Q: The target is a nucleotide-binding universal stress protein of the UspA family, from Bacillaceae: MIVVPIDGSNHSLNALEYAVKAAESFREKILLVNVQQVKDRNFYIDSPKMKPSDKVLEKEGETALQKAVDFLESKVEYDTKIRIGVPSIEIANEARDQNASAIIMGSRGNGPVVSQILGSVSYGVLHLSSCPVTIVPGRE

The starting design is a minibinder: SPGAELRRAVLREVLALALAHLDRSPDLREVIVAYSFVDPDASTPDVEVIRTIIVLARRRGGRIVIDIDEVTRERR

Structure prediction before any mutation:
């Protein structure tokens, strides 16, 4: 199983396009993972009723996954998962829970060195993951 | 040493995987592949030392240029 984090951005969808080719070559299933962040407690102290419920977050996650689901259709066997928490932690935990063989994810940065290409989520996943992580830099 | 041998094995596999990604996808101009392992030489029962091997593989003028980085962290 290949885990593909999706946040609705073009760089995550570009990484998914590559991941389909990898899944076909390796004869692997794709797990699309969206992570809904909840802002820290201090953000909601003055407006506690604005804190979204789990149902609202799951609906937002379904919306974020919609373009990826539409892209996959019947191209490969896949499942979806919505988690709530810190993206890098939740992505790494889901990959571990599923015994994933790889994580394939996108990154917005570019440059001559790794530190200029990686964002905070991808950098965190590299540190936390128990399986190989492939990053497809977001050029197009 | 066991830690040095593990590091070499991880580097070999990460490099091979990065090159395989580029070889299978001619339109892919660059890729990063990384893997983390617990260093048995540096770790203690109280503190795990985790090494991350990072390979950046890029197409440049009909060649493939490889950059290798390593990051270390501790987990208690």
């Amino acid at each position: 199983m290949i885990v593909v984090p999706i946040d609705g951005s073009n760089h995550s969808l570009n990484a998914l396009e590559y991941a389909v080719k990898a899944a076909e070559s390796f004869r692997e299933k794709i797990l699309l993972v969206n992570v809904q962040q909840v802002k820290d407690r201090n953000f909601y102290i003055d407006s506690p009723k604005m804190k979204p419920s789990d149902k609202v977050l799951e609906k937002e996650g379904e919306t974020a996954l919609q373009k990826a689901v539409d892209f996959l259709e019947s191209k490969v066997e896949y499942d979806t998962k919505i988690r709530i928490g810190v993206p890098s932690i939740e992505i790494a935990n889901e990959a571990r829970d599923q015994n994933a063989s790889a994580i394939i994810m996108g990154s917005r940065g570019n440059g001559p060195v790794v530190s200029q290409i990686l964002g905070s989520v991808s950098y965190g996943v590299l540190h936390l993951s128990s399986c190989p992580v492939t990053i497809v830099p977001g050029r197009e | 040493s066991p830690g040095a041998e593990l590091r070499r094995a991880v580097l070999r596999e990460v490099l091979a995987l990065a090159l395989a990604h580029l070889d299978r996808s001619p339109d892919l101009r660059e890729v990063i592949v990384a893997y983390s392992f617990v260093d048995p030489d540096a770790s203690t029962p109280d503190v795990e030392v985790i090494r991350t091997i990072i390979v950046l593989a890029r197409r440049r003028g009909g060649r493939i240029v490889i950059d290798i980085d390593e990051v270390t962290r501790e987990r208690r």

Where do they meet?

A: The binder's first strand pairs with the target strand at Val133 to Ile135. Its helix lies against target Tyr18, Phe26 and Pro132, while its other strands reach target Pro112, Val114, Ile117, Leu126 and His127. Every structure and outcome here is a computational prediction, and none comes from an assay.

Q: The first round edits the binder's Glu30 to Asn. This first-strand glutamate rests against target Pro137. Is predicted binding better, worse or the same?

A: Much worse, and the binder cannot be placed reliably. Glutamate's length or charge may matter, since asparagine is shorter and neutral.

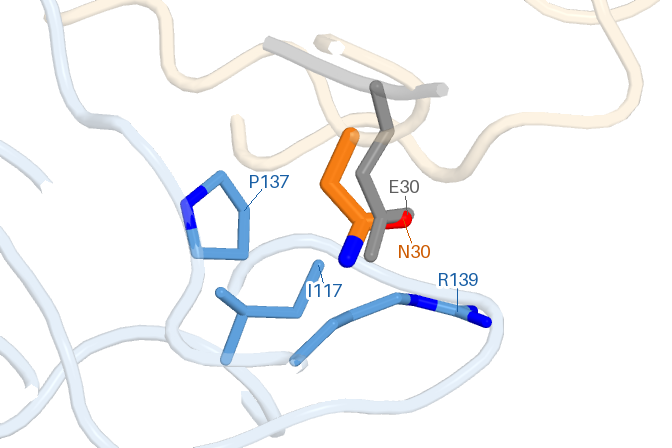
Glu30 to Asn, overlaid on the earlier pose, with the old side chain gray, the new one orange, and target Ile117, Pro137 and Arg139 blue. Only one of the repeated predictions is pictured each time, with dashes for its possible hydrogen bonds; a bond that most other predictions lack is treated as absent in the text.

Q: Next come Glu30 to Pro, again beside target Pro137, and Glu74 to Pro, at a third-strand position with no steady contact. Is binding expected to be more or less avid?

A: Far less avid, with no dependable pose. Proline removes the charge and can disrupt strands, so either edit could be responsible.

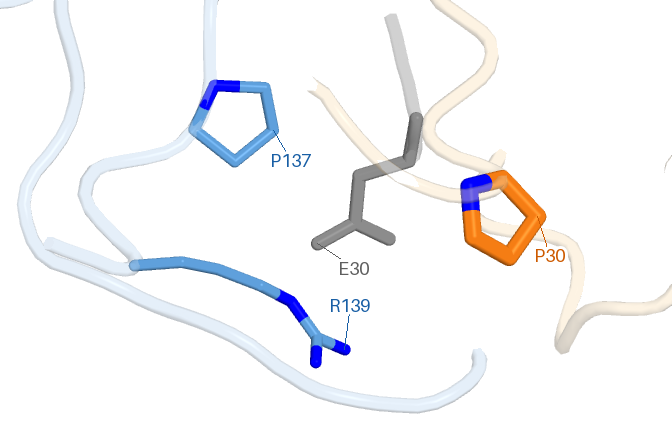
Glu30 to Pro, overlaid on the earlier pose, with target Pro137 and Arg139.

Q: First-strand Ala34 touches target Leu126 and pairs its backbone with target Val133, while third-strand Asp67 has no lasting contact. Is predicted binding better after Ala34 to Lys and Asp67 to Leu, or not?

A: No, it is much worse, and the placement becomes uncertain. A long, charged lysine probably fits poorly against that leucine, though its effect is not isolated.

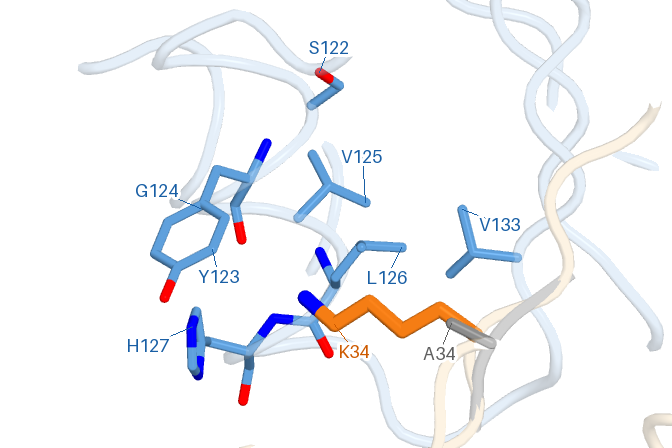
Ala34 to Lys, overlaid on the earlier pose, with target Leu126, His127 and Val133.

Q: The helix's Leu17 leans on target Pro132. Would Leu17 to Ala change predicted binding?

A: Yes, it weakens. Alanine makes no steady contact, presumably being too short to cover the proline ring.

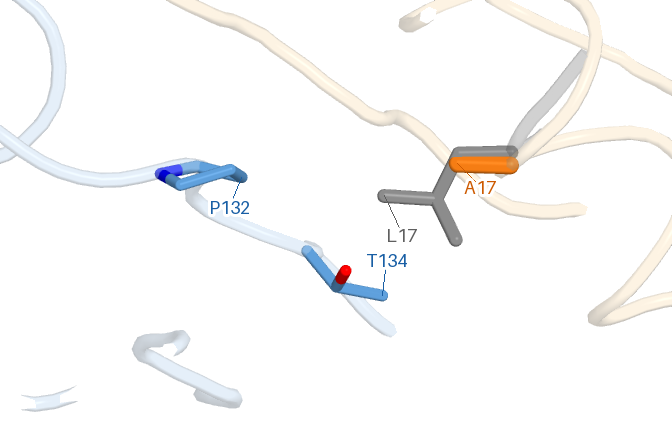
Leu17 to Ala, with target Pro132 and Thr134.

Q: The helix's His21 packs against and hydrogen-bonds to target Tyr18 and Thr134. First-strand Ser36 hydrogen-bonds to target Leu126's backbone. With His21 to Ile and Ser36 to Pro, is the prediction better, worse or unchanged?

A: Worse, with no trustworthy pose. Neither new side chain can form hydrogen bonds, which may explain the decline.

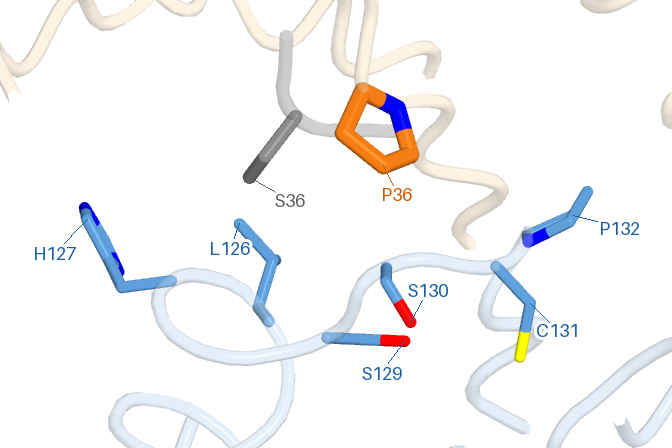
Ser36 to Pro, with target Leu126, Ser130 and Cys131.

Q: Second-strand Leu56 touches target Val114 and Ile117, while Glu74 has no stable partner. Do Leu56 to His and Glu74 to Ile make modelled binding more or less avid?

A: Far more avid, and both enter the working design. His56 keeps only the contact with target Val114, and Ile74 gains none, so contacts do not explain this. Isoleucine may suit the strand, but neither edit can be credited alone.

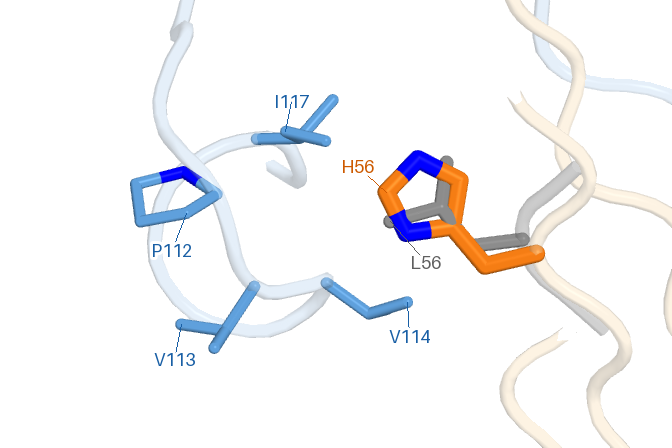
Leu56 to His, with target Pro112, Val114 and Ile117.

Q: Glu30 still sits against target Pro137. Is predicted binding better after Glu30 to Gln, or not?

A: No, far worse. Gln30 still reaches the proline, but the pose shifts: binder Val33, Ser36 and Ile54 lose their links to target Thr134, Leu126 and Val114, respectively. Glutamine has nearly glutamate's shape, which suggests the negative charge matters, although no steady salt bridge appears.

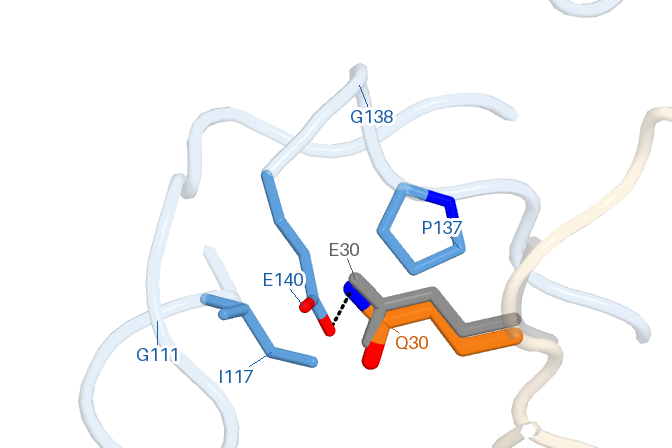
Glu30 to Gln, with target Ile117, Pro137 and Glu140.

Q: Would Ser36 to Pro alone, replacing the serine bonded to target Leu126's backbone, alter predicted binding?

A: Yes, it is weaker. Pro36 settles against target Ser130 and Cys131, and binder Arg73 gains target Leu128. However, the hydrogen bond goes, binder Val33 leaves target Thr134, and binder Tyr35 leaves target Cys131. The new packing apparently cannot replace what serine provides.

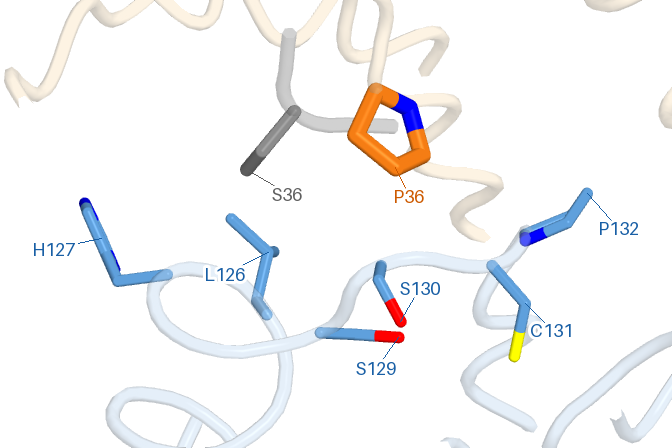
Ser36 to Pro, with target Leu126, Ser130 and Cys131.

Q: First-strand Val31 only grazes target Thr134, Ile135 and Pro137. Is Val31 to Thr predicted to be better, worse or the same?

A: Much worse, leaving the pose unresolved. Such light contacts do not explain it; perhaps a hydroxyl unsettles the binder's own packing.

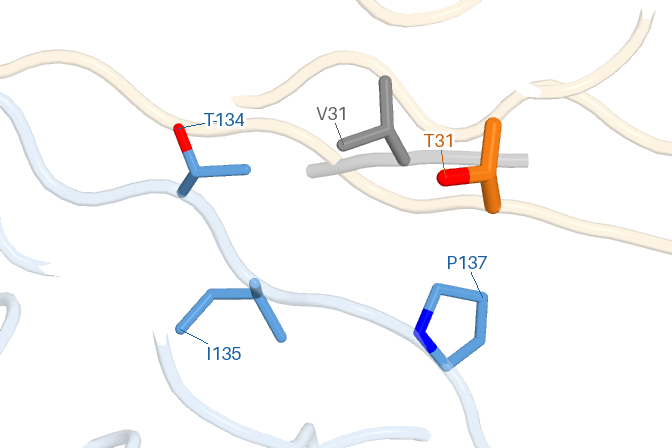
Val31 to Thr, with target Thr134, Ile135 and Pro137.

Q: The helix's Ala20 has no steady contact, and third-strand Val71 touches target His127. With Ala20 to Arg and Val71 to Glu, is expected binding more or less avid?

A: More avid, so both are carried forward. Arg20 lies against target Phe26, and Glu71 hydrogen-bonds to target Tyr123 and His127. Binder His21 also gains target Phe26, and binder Thr52 gains target His127. Both longer side chains reach new partners, so either may contribute.

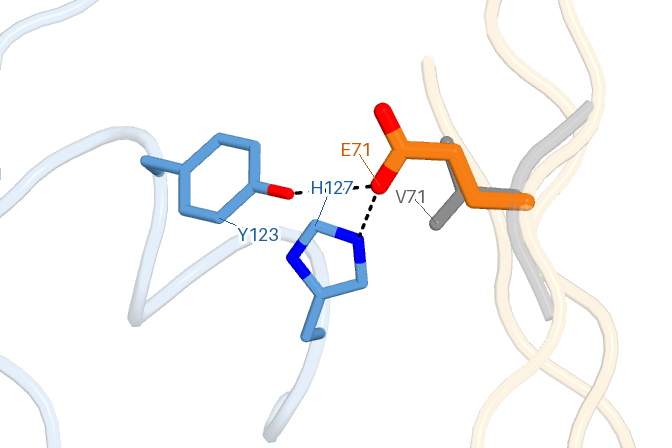
Val71 to Glu, with target Tyr123 and His127.

Q: First-strand Tyr35 covers target Cys131 and Pro132, and Ser36 bonds to target Leu126's backbone. Is predicted binding better after Tyr35 to Phe and Ser36 to Leu, or not?

A: No, it is far worse. Phe35 keeps tyrosine's contacts and adds target Ser130, while Leu36 trades the hydrogen bond for contact with target His127. Losing serine is the likelier cause, given the proline result, but that remains an inference.

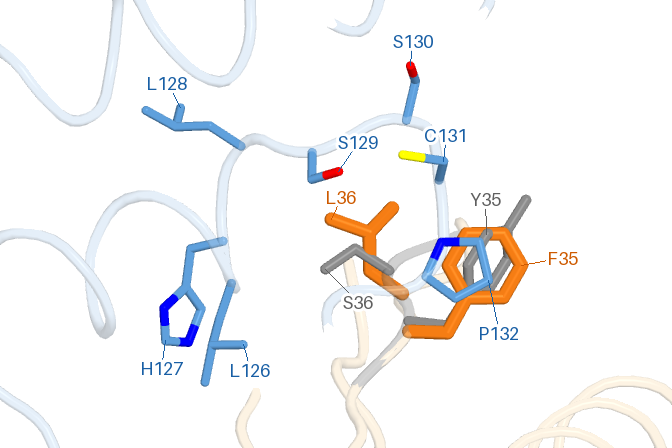
Tyr35 to Phe and Ser36 to Leu, with target Leu126, His127 and Ser130 to Pro132.

Q: Would Tyr35 to Leu, at that same spot over target Cys131 and Pro132, make any predicted difference?

A: Essentially none, and the working design keeps tyrosine. Leucine touches both residues, though binder His21 slips off target Phe26. Nonpolar bulk seems sufficient here, without a ring or hydroxyl.

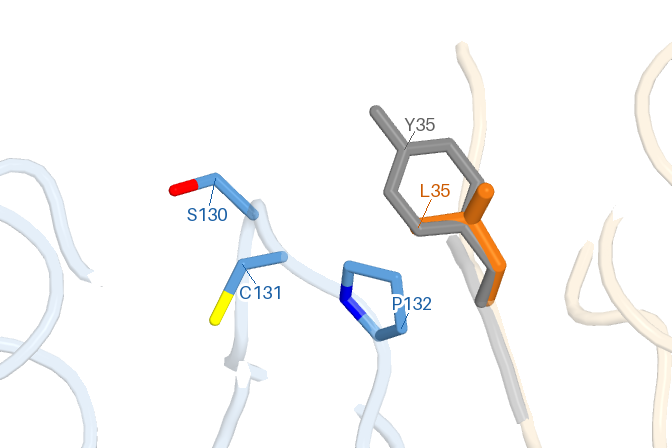
Tyr35 to Leu, with target Ser130, Cys131 and Pro132.

Q: His56 touches target Val114, and Glu71 bonds to target Tyr123 and His127. Are His56 to Tyr and Glu71 to Tyr together predicted to be better, worse or the same?

A: Much worse. Tyr56 moves to target Ile117, and binder Ile32 and Ile54 also lose target Val114. Tyr71 touches target His127 without glutamate's hydrogen bonds. Crowding, lost bonds or both could be responsible.

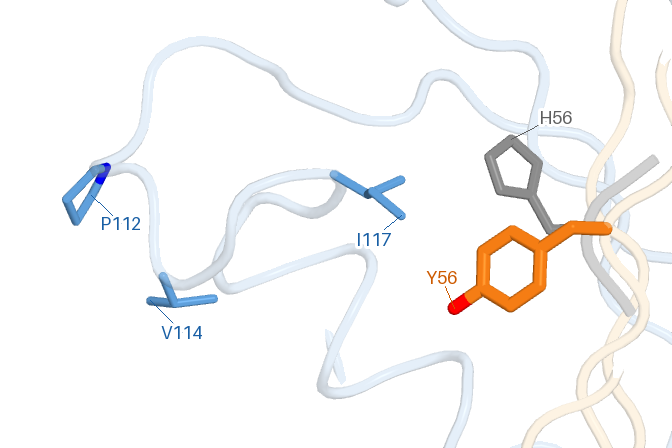
His56 to Tyr, with target Pro112, Val114 and Ile117.

Q: Next are Ala34 to Met, where alanine meets target Leu126 and Val133, and Glu71 to Asn, where glutamate bonds to target Tyr123 and His127. Is computed binding more or less avid?

A: Far less avid, with no reliable placement. Methionine, like lysine, may be too large for the paired strands, and asparagine may fall short of glutamate's partners. Their effects cannot be separated.

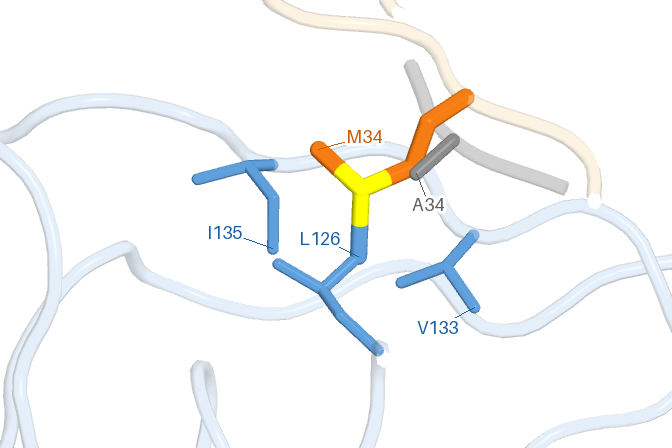
Ala34 to Met, with target Leu126, Val133 and Ile135.

Q: His21 bonds to target Tyr18 and Thr134 and touches target Phe26; Gly61, in a binder loop, has no steady contact. Is predicted binding better after His21 to Ile and Gly61 to Asp, or not?

A: No, worse. Ile21 still touches target Tyr18 and Thr134, but loses the hydrogen bonds and target Phe26. Binder Ser25 and Leu28 leave target Tyr18, and binder Val33 leaves target Thr134. Histidine's polar ring probably helps seat the helix, although Asp61, which gains no contact, could also strain its loop.

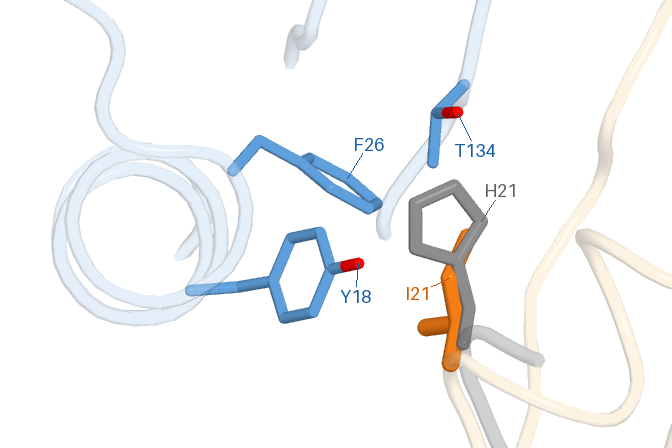
His21 to Ile, with target Tyr18, Phe26 and Thr134.

Q: The helix's Arg24 now hydrogen-bonds to target Ser25. Would Arg24 to Ile change predicted binding?

A: Yes, it strengthens, and the edit joins the working design. Ile24 nestles among target Tyr18, Lys21, Ala22, Ser25 and Phe26. Hydrogen bonds appear from binder Arg20 to target Ser25, binder His21 to target Tyr18 through the backbone, and binder Ser25 to target Lys21. A compact nonpolar side chain apparently lets the helices fit together better.

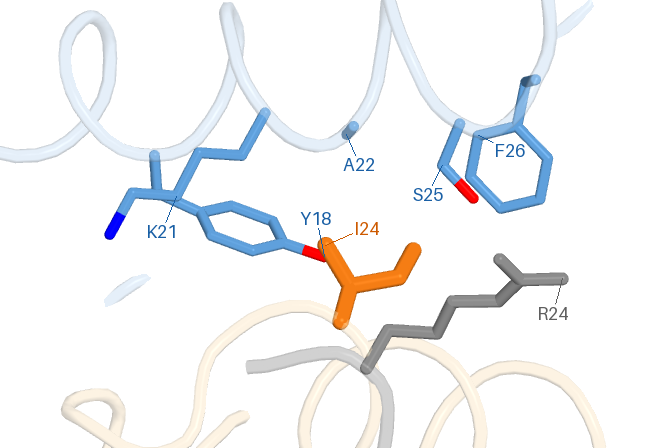
Arg24 to Ile, with target Tyr18, Lys21, Ala22, Ser25 and Phe26.

Q: Arg20 bonds to target Ser25 and touches target Phe26, while first-strand Val33 rests on target Thr134. With Arg20 to Glu and Val33 to Tyr, is the prediction better, worse or the same?

A: Much worse, and no convincing pose emerges. Glutamate reverses the charge and shortens the reach, while tyrosine may crowd the strand pairing. Either could account for it.

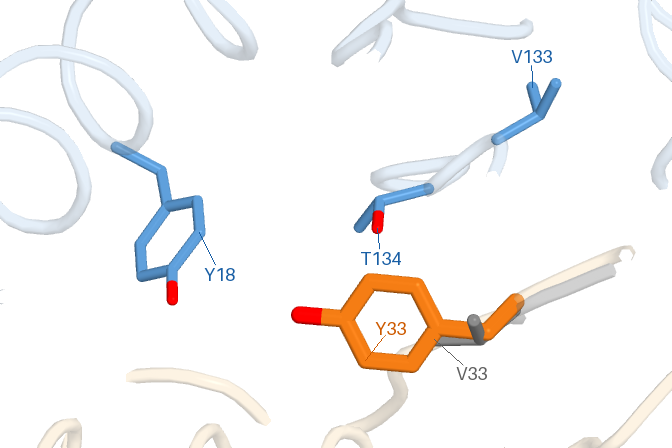
Val33 to Tyr, overlaid on the earlier pose, with target Tyr18, Val133 and Thr134.

Q: Which design comes out best overall?

A: The one carrying Ala20 to Arg, Arg24 to Ile, Leu56 to His, Val71 to Glu and Glu74 to Ile. It is predicted to bind far better than the start, with a confidently modelled interface.

Its sequence is: SPGAELRRAVLREVLALALRHLDISPDLREVIVAYSFVDPDASTPDVEVIRTIIVHARRRGGRIVIDIDEETRIRR

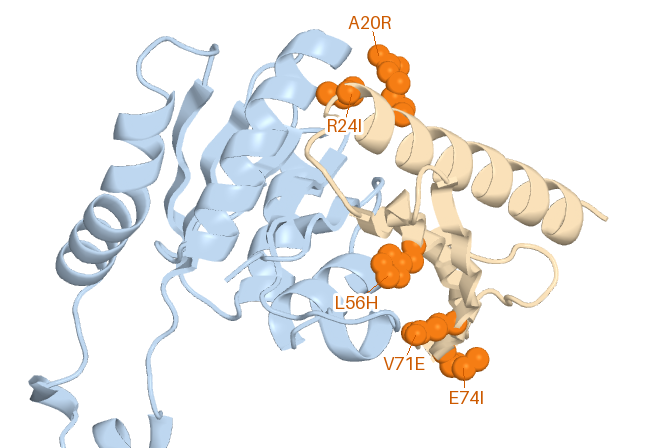
The final complex, with the target pale blue, the binder pale orange, and side chains that differ from the start as orange spheres.

Q: What does this target want from a binder?

A: The predictions favor a strand whose Ile32 and Ala34 pair with target Ile135 and Val133. Along it, they favor a negative charge at binder position 30, valine at 31, probably small side chains at 33 and 34, tyrosine or leucine at 35, and serine's hydroxyl at 36.

On the binder's helix, they favor nonpolar Leu17 over target Pro132, compact Ile24 between target Tyr18 and Phe26, and probably His21 for its hydrogen bonds. Arg20, His56, Glu71 and Ile74 are favored only as parts of paired edits, with Glu71 bonding to target Tyr123 and His127.

They argue against neutralizing binder position 30, making 31 polar, shrinking 17 or putting proline at 36. Less certainly, they disfavor added bulk at 33, 34 or 56 and giving up the hydrogen bonds at 21 or 71.